# Fitting a minibinder to 3-hydroxyacyl-ACP dehydratase

The surface covered by this 80-residue minibinder combines loops bearing aromatic and acidic side chains, a helix mixing glutamates with nonpolar residues, and the edge of a β-strand. It belongs to a 3-hydroxyacyl-ACP dehydratase from unclassified Bacteroidota. All structures and outcomes here come from computation, with nothing measured in an assay.

Target sequence: MKDLAKIFELIPQRLPMVMVDEHIYTNENKTQTKFKIDNDSFFCEDGYLSEAGILENMAQSAATRLGYSYIAKAKGNPPIGIIATMQDIQILEFPKAGNDIFTEITFVDEIMGITLVDCKTFCNNKEIAFCKMKILLRE

Starting binder: MERRDFFRPTPKRIDKAIELAEYLAENAKDEEDREALEEAIEELREVRRTGDQERFSKVYIKVLAFSLGNGGKLEVDFKN

Predicted starting complex, target first:
Amino acid sequence: MKDLAKIFELIPQRLPMVMVDEHIYTNENKTQTKFKIDNDSFFCEDGYLSEAGILENMAQSAATRLGYSYIAKAKGNPPIGIIATMQDIQILEFPKAGNDIFTEITFVDEIMGITLVDCKTFCNNKEIAFCKMKILLRE
Amino acid sequence: MERRDFFRPTPKRIDKAIELAEYLAENAKDEEDREALEEAIEELREVRRTGDQERFSKVYIKVLAFSLGNGGKLEVDFKN
């Protein structure tokens, strides 16, 4: 059974919608997460995680970074991030259920309250998906 | 290993999108979200009948936006 208590401190999603199992690390410019693909998910088709599932995992990984950064700075409860755009989405391969995926969020820039990040997802040590996201904070 | 065509409205993708939209509507935090998700479900059922790819892409992105907690708004651009 997965122990999701640490993730639930960082992001608002709950079962069955939580798409991140583990926060691996966050530093000044990167966050990495891990997720084991559950074949019973809304986001699995024919034994593979769909593009919607990959995007949800990327979004929740970005939320993990936001939650961790807010808590690490003792700023109280994390704000809710709104994803304004997901651009340049590339999916090279759909990962099979039962595999782990690792998602790397890279901070790119922040301008006027908008945070730009790059998202890369890896399965079996190869990059399978990429996305650029613009994130807004909502009070 | 299967290549996915995000703009292709296959029955499986539409049925999964309906299932997700129904879950989100049932658990919506307010009436506005629930009504929008119910409209999306009706649109998905229509797309299932017609196979209209542009309509599918628009409603699928809306459902995804709700699943992300965005309240139904999201700009999405795939690189083909």

Each mutant is made from, and compared with, the best design so far. Swapped residues always belong to the binder, and the residues they touch belong to the target.

## 1. L64P

Problem: Leu64, in the binder's third helix, rests against target Ala52 and Leu55. Is the L64P mutant predicted to be a stronger binder?

Solution: No, weaker in the prediction. Pro64 touches target Phe43 instead, and the binder shifts. Proline lacks a backbone NH and probably distorts the helix.

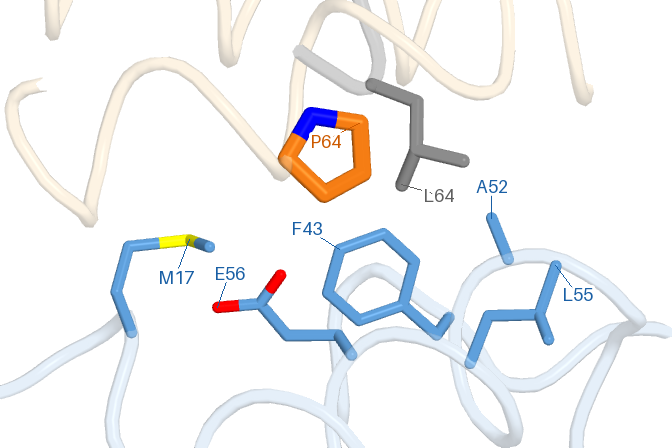
L64P near target Phe43, Ala52 and Leu55, with the old side chain gray, the new one orange and target residues blue. These views use one predicted model apiece and draw its polar contacts as dashes; the text follows the consensus of the predictions, so the two can differ.

## 2. F6W+L74W

Problem: Binder loop residue Phe6 touches target Glu51, while Leu74, in another loop, meets Ile83 and Met86. Is predicted binding enhanced by F6W+L74W?

Solution: No, it is predicted to be greatly diminished. Trp6 adds target Ile89 and Ile91, but Trp74 only grazes Ile83 and Ala84. Tryptophan may be too bulky at 74, though either swap could contribute.

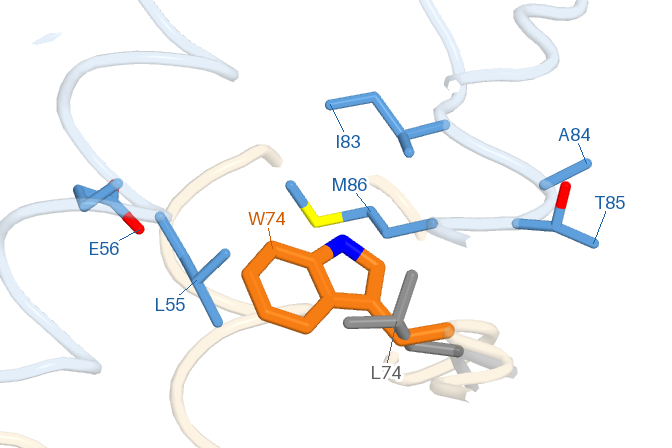
L74W beside target Ile83, Ala84 and Met86.

## 3. R13K+S57A

Problem: Arg13, in the binder's first helix, touches target Glu45 and forms a salt bridge with Glu51. Ser57, in the third, has no lasting contact. Could R13K+S57A give a tighter modelled hold?

Solution: Yes, the modelled hold is tighter, and both swaps carry forward. Lys13 bridges both glutamates, Ala57 stays uninvolved, and binder Met1 reaches target Ile91 and Phe94. Better charge pairing is plausible, but neither swap is tested alone.

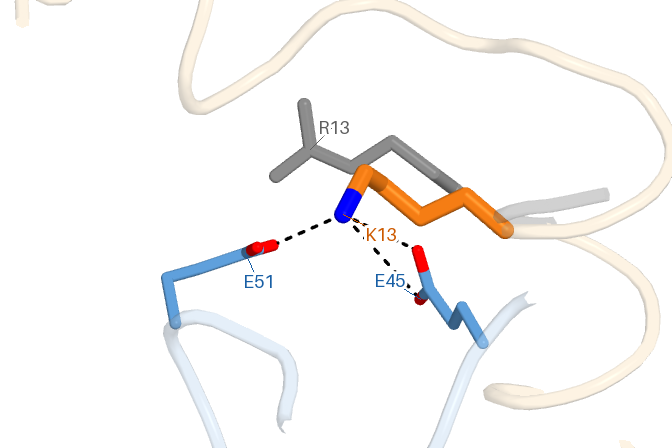
R13K with target Glu45 and Glu51.

## 4. K13E+L74I

Problem: Binder Lys13 pairs with target Glu45 and Glu51, and Leu74 lies against Ile83, Thr85 and Met86. Is K13E+L74I expected to keep, gain or lose binding?

Solution: It is expected to lose binding heavily. The binder cannot be placed reliably, so its contacts are unknown. Glu13 would presumably repel the target glutamates, and the branching of Ile74 may also matter.

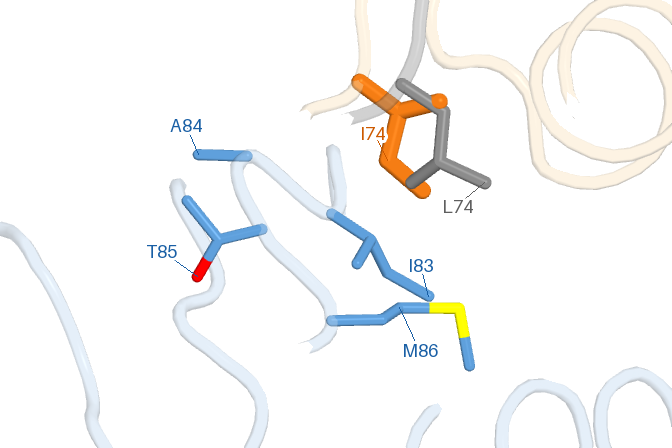
L74I with target Ile83, Thr85 and Met86.

## 5. S67T+L68R

Problem: In the binder's third helix, Ser67 hydrogen-bonds to target Glu56, and Leu68 touches Glu56 and Met86. True or false: S67T+L68R would boost predicted affinity.

Solution: False; predicted affinity goes down. Thr67 keeps the hydrogen bond and adds target Gln13 and Met17, while Arg68 meets Ala59 and Ile83. The binder shifts, and its Met1 lets go. Placing a charge among nonpolar neighbours may be the cost.

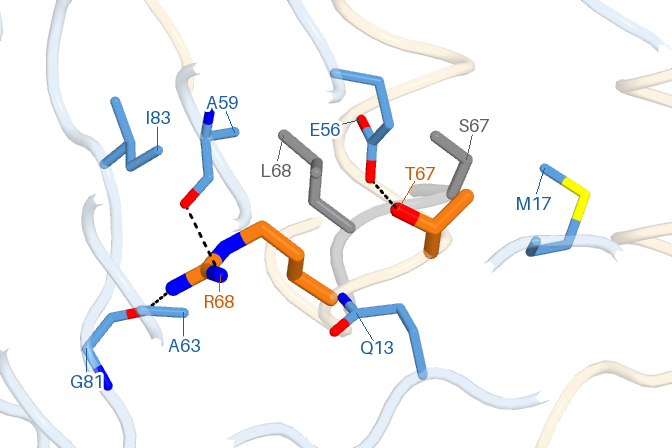
S67T+L68R near target Gln13, Met17, Glu56, Ala59 and Ile83, with the old binder overlaid on the new pose.

## 6. L68M+V76I

Problem: Binder Leu68 touches target Glu56 and Met86, and Val76, on the binder's strand, touches Ile89. Is L68M+V76I a stronger binder in the model?

Solution: Yes, it is modelled as stronger, and both swaps stay. Met68 adds target Leu55 and Ala59, and Ile76 adds Met86, although binder Met1 loses Ile91. Together they probably fill this nonpolar patch better.

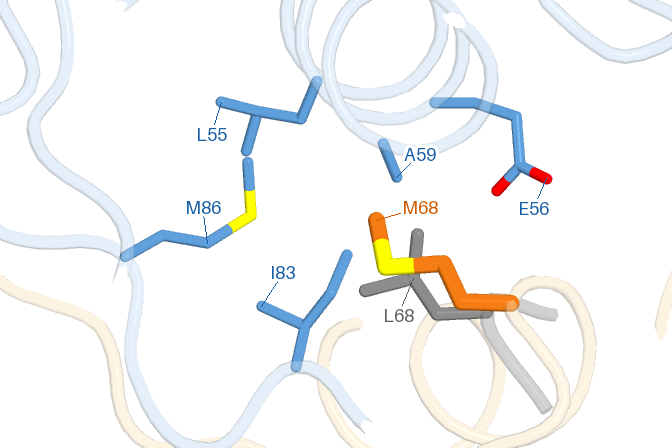
L68M among target Leu55, Glu56, Ala59 and Met86.

## 7. K12Y

Problem: Lys12, in the binder's first helix, forms a salt bridge with target Asp46. Does K12Y enhance computed binding?

Solution: No, computed binding is essentially unaltered, so lysine stays. Tyr12 leans on target Glu45, and binder Tyr60 trades its Ala52 contact for a hydrogen bond to Glu51. The salt bridge seems dispensable, or its loss is offset.

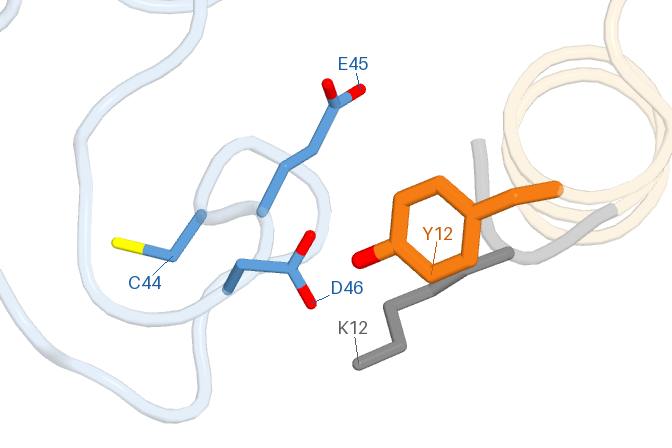
K12Y beside target Cys44, Glu45 and Asp46.

## 8. L20Y

Problem: Leu20, in the same helix, nestles against target Met17, Phe42 and Phe43. Could L20Y tighten the predicted hold?

Solution: No, the predicted hold is looser. Tyr20 keeps both phenylalanines, reaches Ala52 and hydrogen-bonds to Glu45, but leaves Met17. Binder Lys13, Lys16 and Tyr60 lose contacts, suggesting that the larger ring crowds its neighbours.

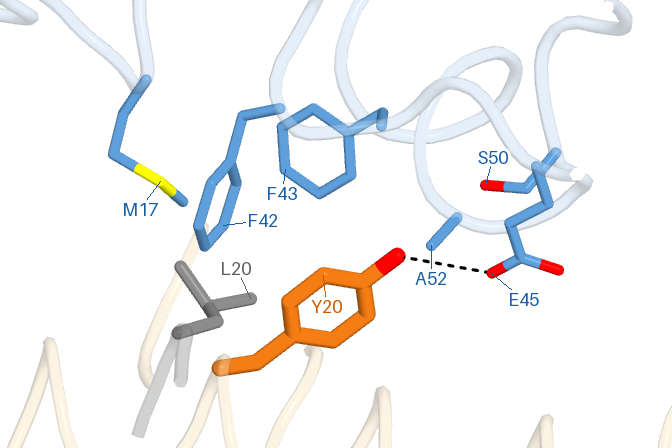
L20Y among target Met17, Phe42, Phe43, Glu45 and Ala52.

## 9. E2V+D77N

Problem: Binder loop residue Glu2 has no stable contact. Strand residue Asp77 pairs backbones with target Met86, Asp88 and Ile89, touches Gln87, and sits near Asp88's like charge. Should we expect E2V+D77N to keep, gain or lose binding?

Solution: It is expected to keep about the same binding, and is not adopted. Val2 stays free and Asn77 preserves the pairing. Removing the repulsion apparently buys little.

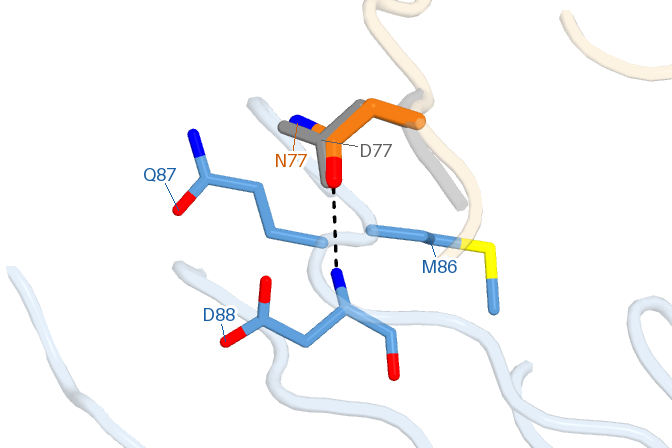
D77N alongside target Met86, Gln87 and Asp88.

## 10. N70I+I76Y

Problem: Binder loop residue Asn70 touches target Ile82 and Ile83 and hydrogen-bonds to the latter's backbone. Ile76 meets Met86 and Ile89. True or false: N70I+I76Y would raise modelled affinity.

Solution: False; modelled affinity falls sharply. The binder moves, Ile70 merely brushes target Ile80, and Tyr76 finds no steady partner. A lost hydrogen bond and an oversized ring could both be responsible.

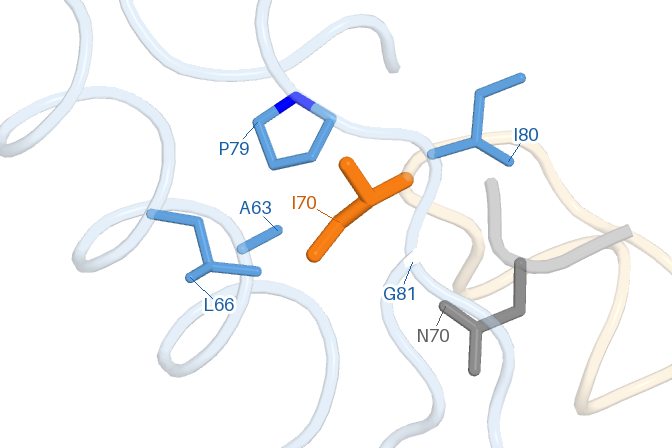
N70I near target Pro79, Ile80 and Gly81, with the old binder overlaid on the new pose.

## 11. D77E

Problem: Besides pairing backbones, binder Asp77 touches target Gln87 and hydrogen-bonds to Asp88's backbone, close to that residue's charge. Is D77E predicted to bind more strongly?

Solution: Yes, stronger by prediction, and the swap is kept. Glu77 retains only the backbone pairing and no longer sits near the like charge. Reduced repulsion may help, but the mutant with neutral Asn77 gains nothing, so the contacts do not fully explain this.

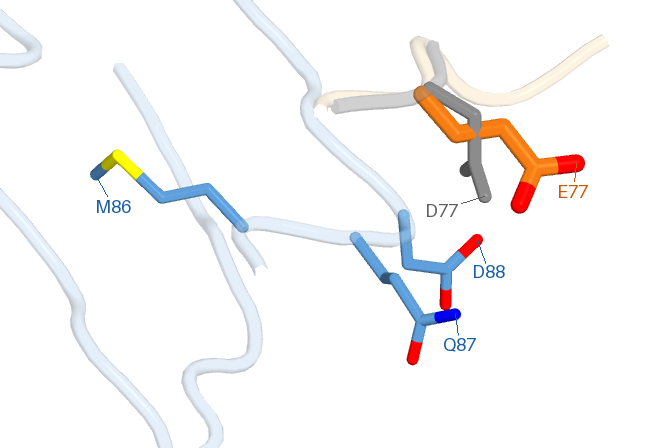
D77E alongside target Met86, Gln87 and Asp88.

## 12. R8P+E19A

Problem: Binder loop residue Arg8 grazes target Glu51, and Glu19, in the first helix, rests on Phe42. Is modelled binding enhanced by R8P+E19A?

Solution: Yes, modelled binding is enhanced, and both swaps carry forward. Pro8 and Ala19 keep the same partners, so the contacts offer no explanation. Proline might stiffen the loop, and alanine might better suit the aromatic neighbour.

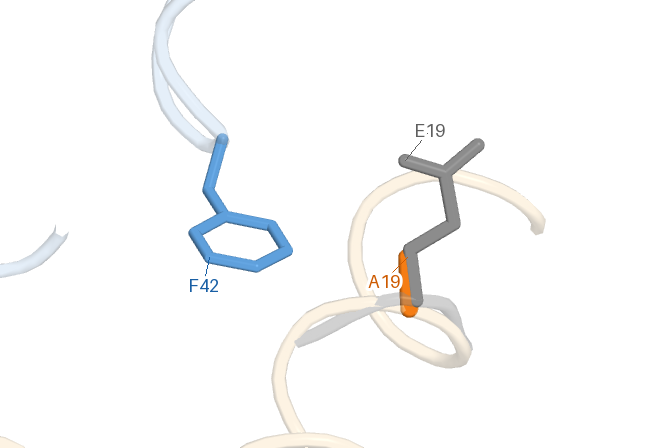
E19A beside target Phe42.

## 13. L74N+I76S

Problem: Binder Leu74 sits against target Ile83 and Met86, and Ile76 against Ile89. Could L74N+I76S give a tighter computed hold?

Solution: No, the computed hold is far looser. Neither new residue keeps a steady contact, and the binder shifts. Small polar side chains probably cannot replace the hydrophobic packing.

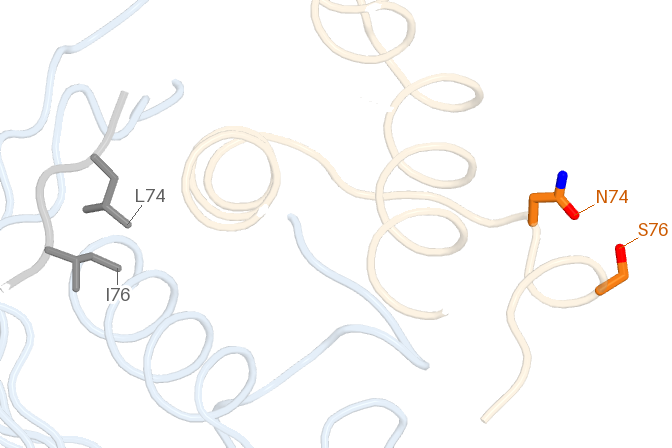
L74N+I76S with the old binder overlaid on the new pose and no target residue close enough to draw.

## 14. Y23F+L74F

Problem: Tyr23, in the binder's first helix, covers target Pro16, Met17 and Phe42, while Leu74 meets Ile83 and Met86. Is Y23F+L74F expected to keep, gain or lose binding?

Solution: A large loss is expected. Phe23 keeps the same partners, whereas Phe74 only skims Ile83. That points to position 74 without proving it.

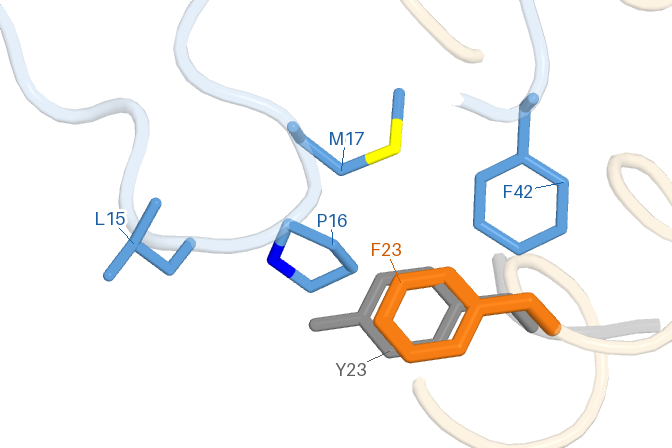
Y23F with target Pro16, Met17 and Phe42.

## 15. L64F+M68Q

Problem: Binder Leu64 now touches target Phe43 and Ala52, and Met68 spans Leu55, Glu56, Ala59 and Met86. True or false: L64F+M68Q would boost computed affinity.

Solution: False; computed affinity drops steeply. Phe64 leaves Phe43 and takes over Leu55, Glu56 and Met86. Gln68 only hydrogen-bonds to Glu56, while binder Ser67 loses its own bond there. Added bulk and polarity likely spoil the helix's fit.

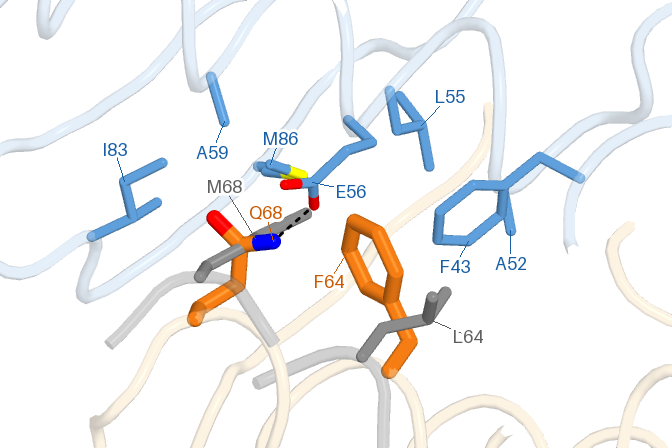
L64F+M68Q among target Phe43, Ala52, Leu55, Glu56 and Met86.

## 16. F7I+L74Y

Problem: Binder loop residue Phe7 touches target Glu51 and Ala52, its backbone hydrogen-bonding to Glu51. Leu74 meets Ile83 and Met86. Is F7I+L74Y a stronger binder by prediction?

Solution: No, it is predicted to be far weaker. Ile7 disengages, Tyr74 moves to target Ile82, and binder Glu75 loses its backbone bond to Met86. The ring may disturb the strand pairing, though losing Phe7 could matter too.

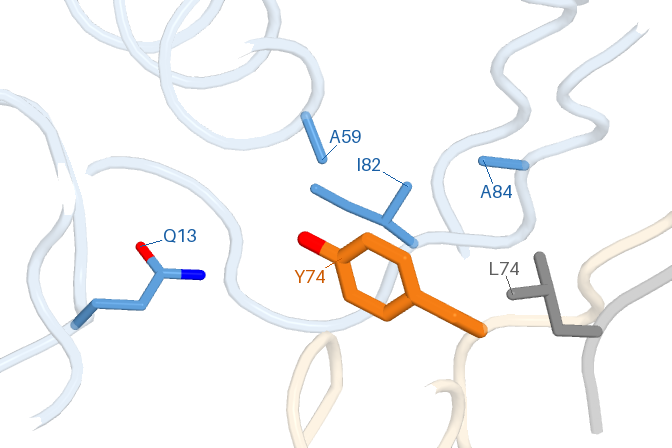
L74Y near target Ile82 and Ala84, with the old binder overlaid on the new pose.

## 17. L64R+E77A

Problem: Binder Leu64 contacts target Phe43 and Ala52, and Glu77 pairs backbones with Met86, Asp88 and Ile89. Does L64R+E77A enhance predicted binding?

Solution: No, predicted binding is greatly diminished, and no trustworthy arrangement emerges. Arginine in a nonpolar site is the likelier cause, since alanine can still form backbone bonds.

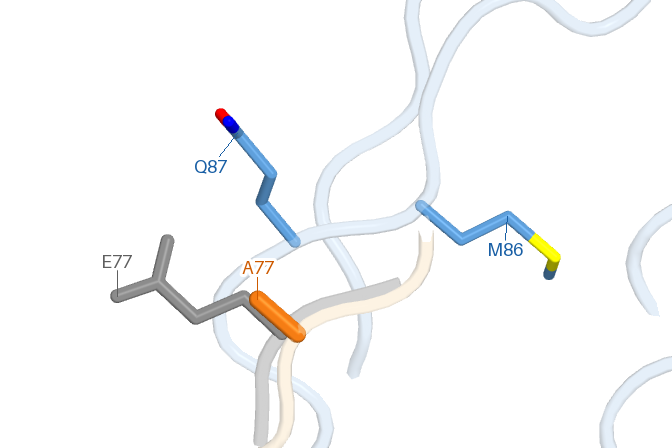
E77A with target Met86 and Gln87.

## 18. E77V+F78N

Problem: Binder Glu77 makes those same backbone bonds, and its strand neighbour Phe78 lies on target Ile89. Could E77V+F78N tighten the modelled hold?

Solution: No, the modelled hold is much looser. Val77 touches Gln87 but loses the bond to Ile89, and Asn78 has no lasting contact. This end of the strand probably loses its anchor.

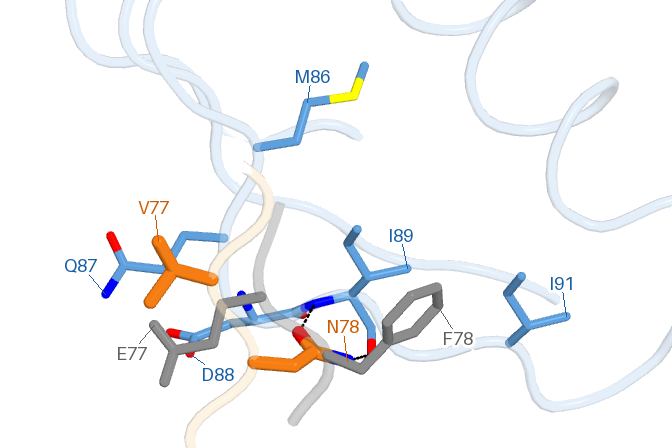
E77V+F78N along target Met86, Gln87, Asp88 and Ile89.

## What this target wants

The best design overall carries R8P+R13K+E19A+S57A+L68M+V76I+D77E and is predicted to bind far better than the start, with a confidently modelled interface.

Final binder: MERRDFFPPTPKKIDKAIALAEYLAENAKDEEDREALEEAIEELREVRRTGDQERFAKVYIKVLAFSMGNGGKLEIEFKN

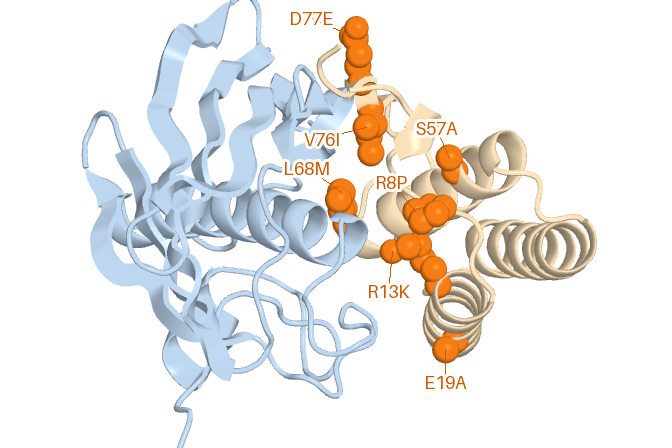
The final complex, with the target pale blue, the binder pale orange and side chains that differ from the start as orange spheres.

The predictions favor a binder strand whose residues 75, 77 and 79 pair backbones with the target between Ala84 and Ile89, with glutamate preferred at 77. Binder Leu74, Ile76 and Phe78 add hydrophobic packing, and Asn70 bonds to the backbone of target Ile83. Every mutant replacing Leu74 fares far worse, although each carries a second swap.

Around the target helix, the predictions favor nonpolar Leu64 and Met68 on the binder, with Ser67 bonding to target Glu56. Binder Ala19, Leu20 and Tyr23 cover the patch around target Phe42, while Phe6 and Phe7 meet target Glu51. A positive side chain at binder position 13 suits target Glu45 and Glu51, whereas the charge at 12 appears optional.

The predictions argue against proline at binder position 64 and tyrosine at 20. With less certainty, because the swaps come in pairs, they also disfavor an acid at 13, isoleucine at 70, aromatic rings at 64, 74 or 76, and polar or charged side chains at 64, 68, 74, 76 or 78.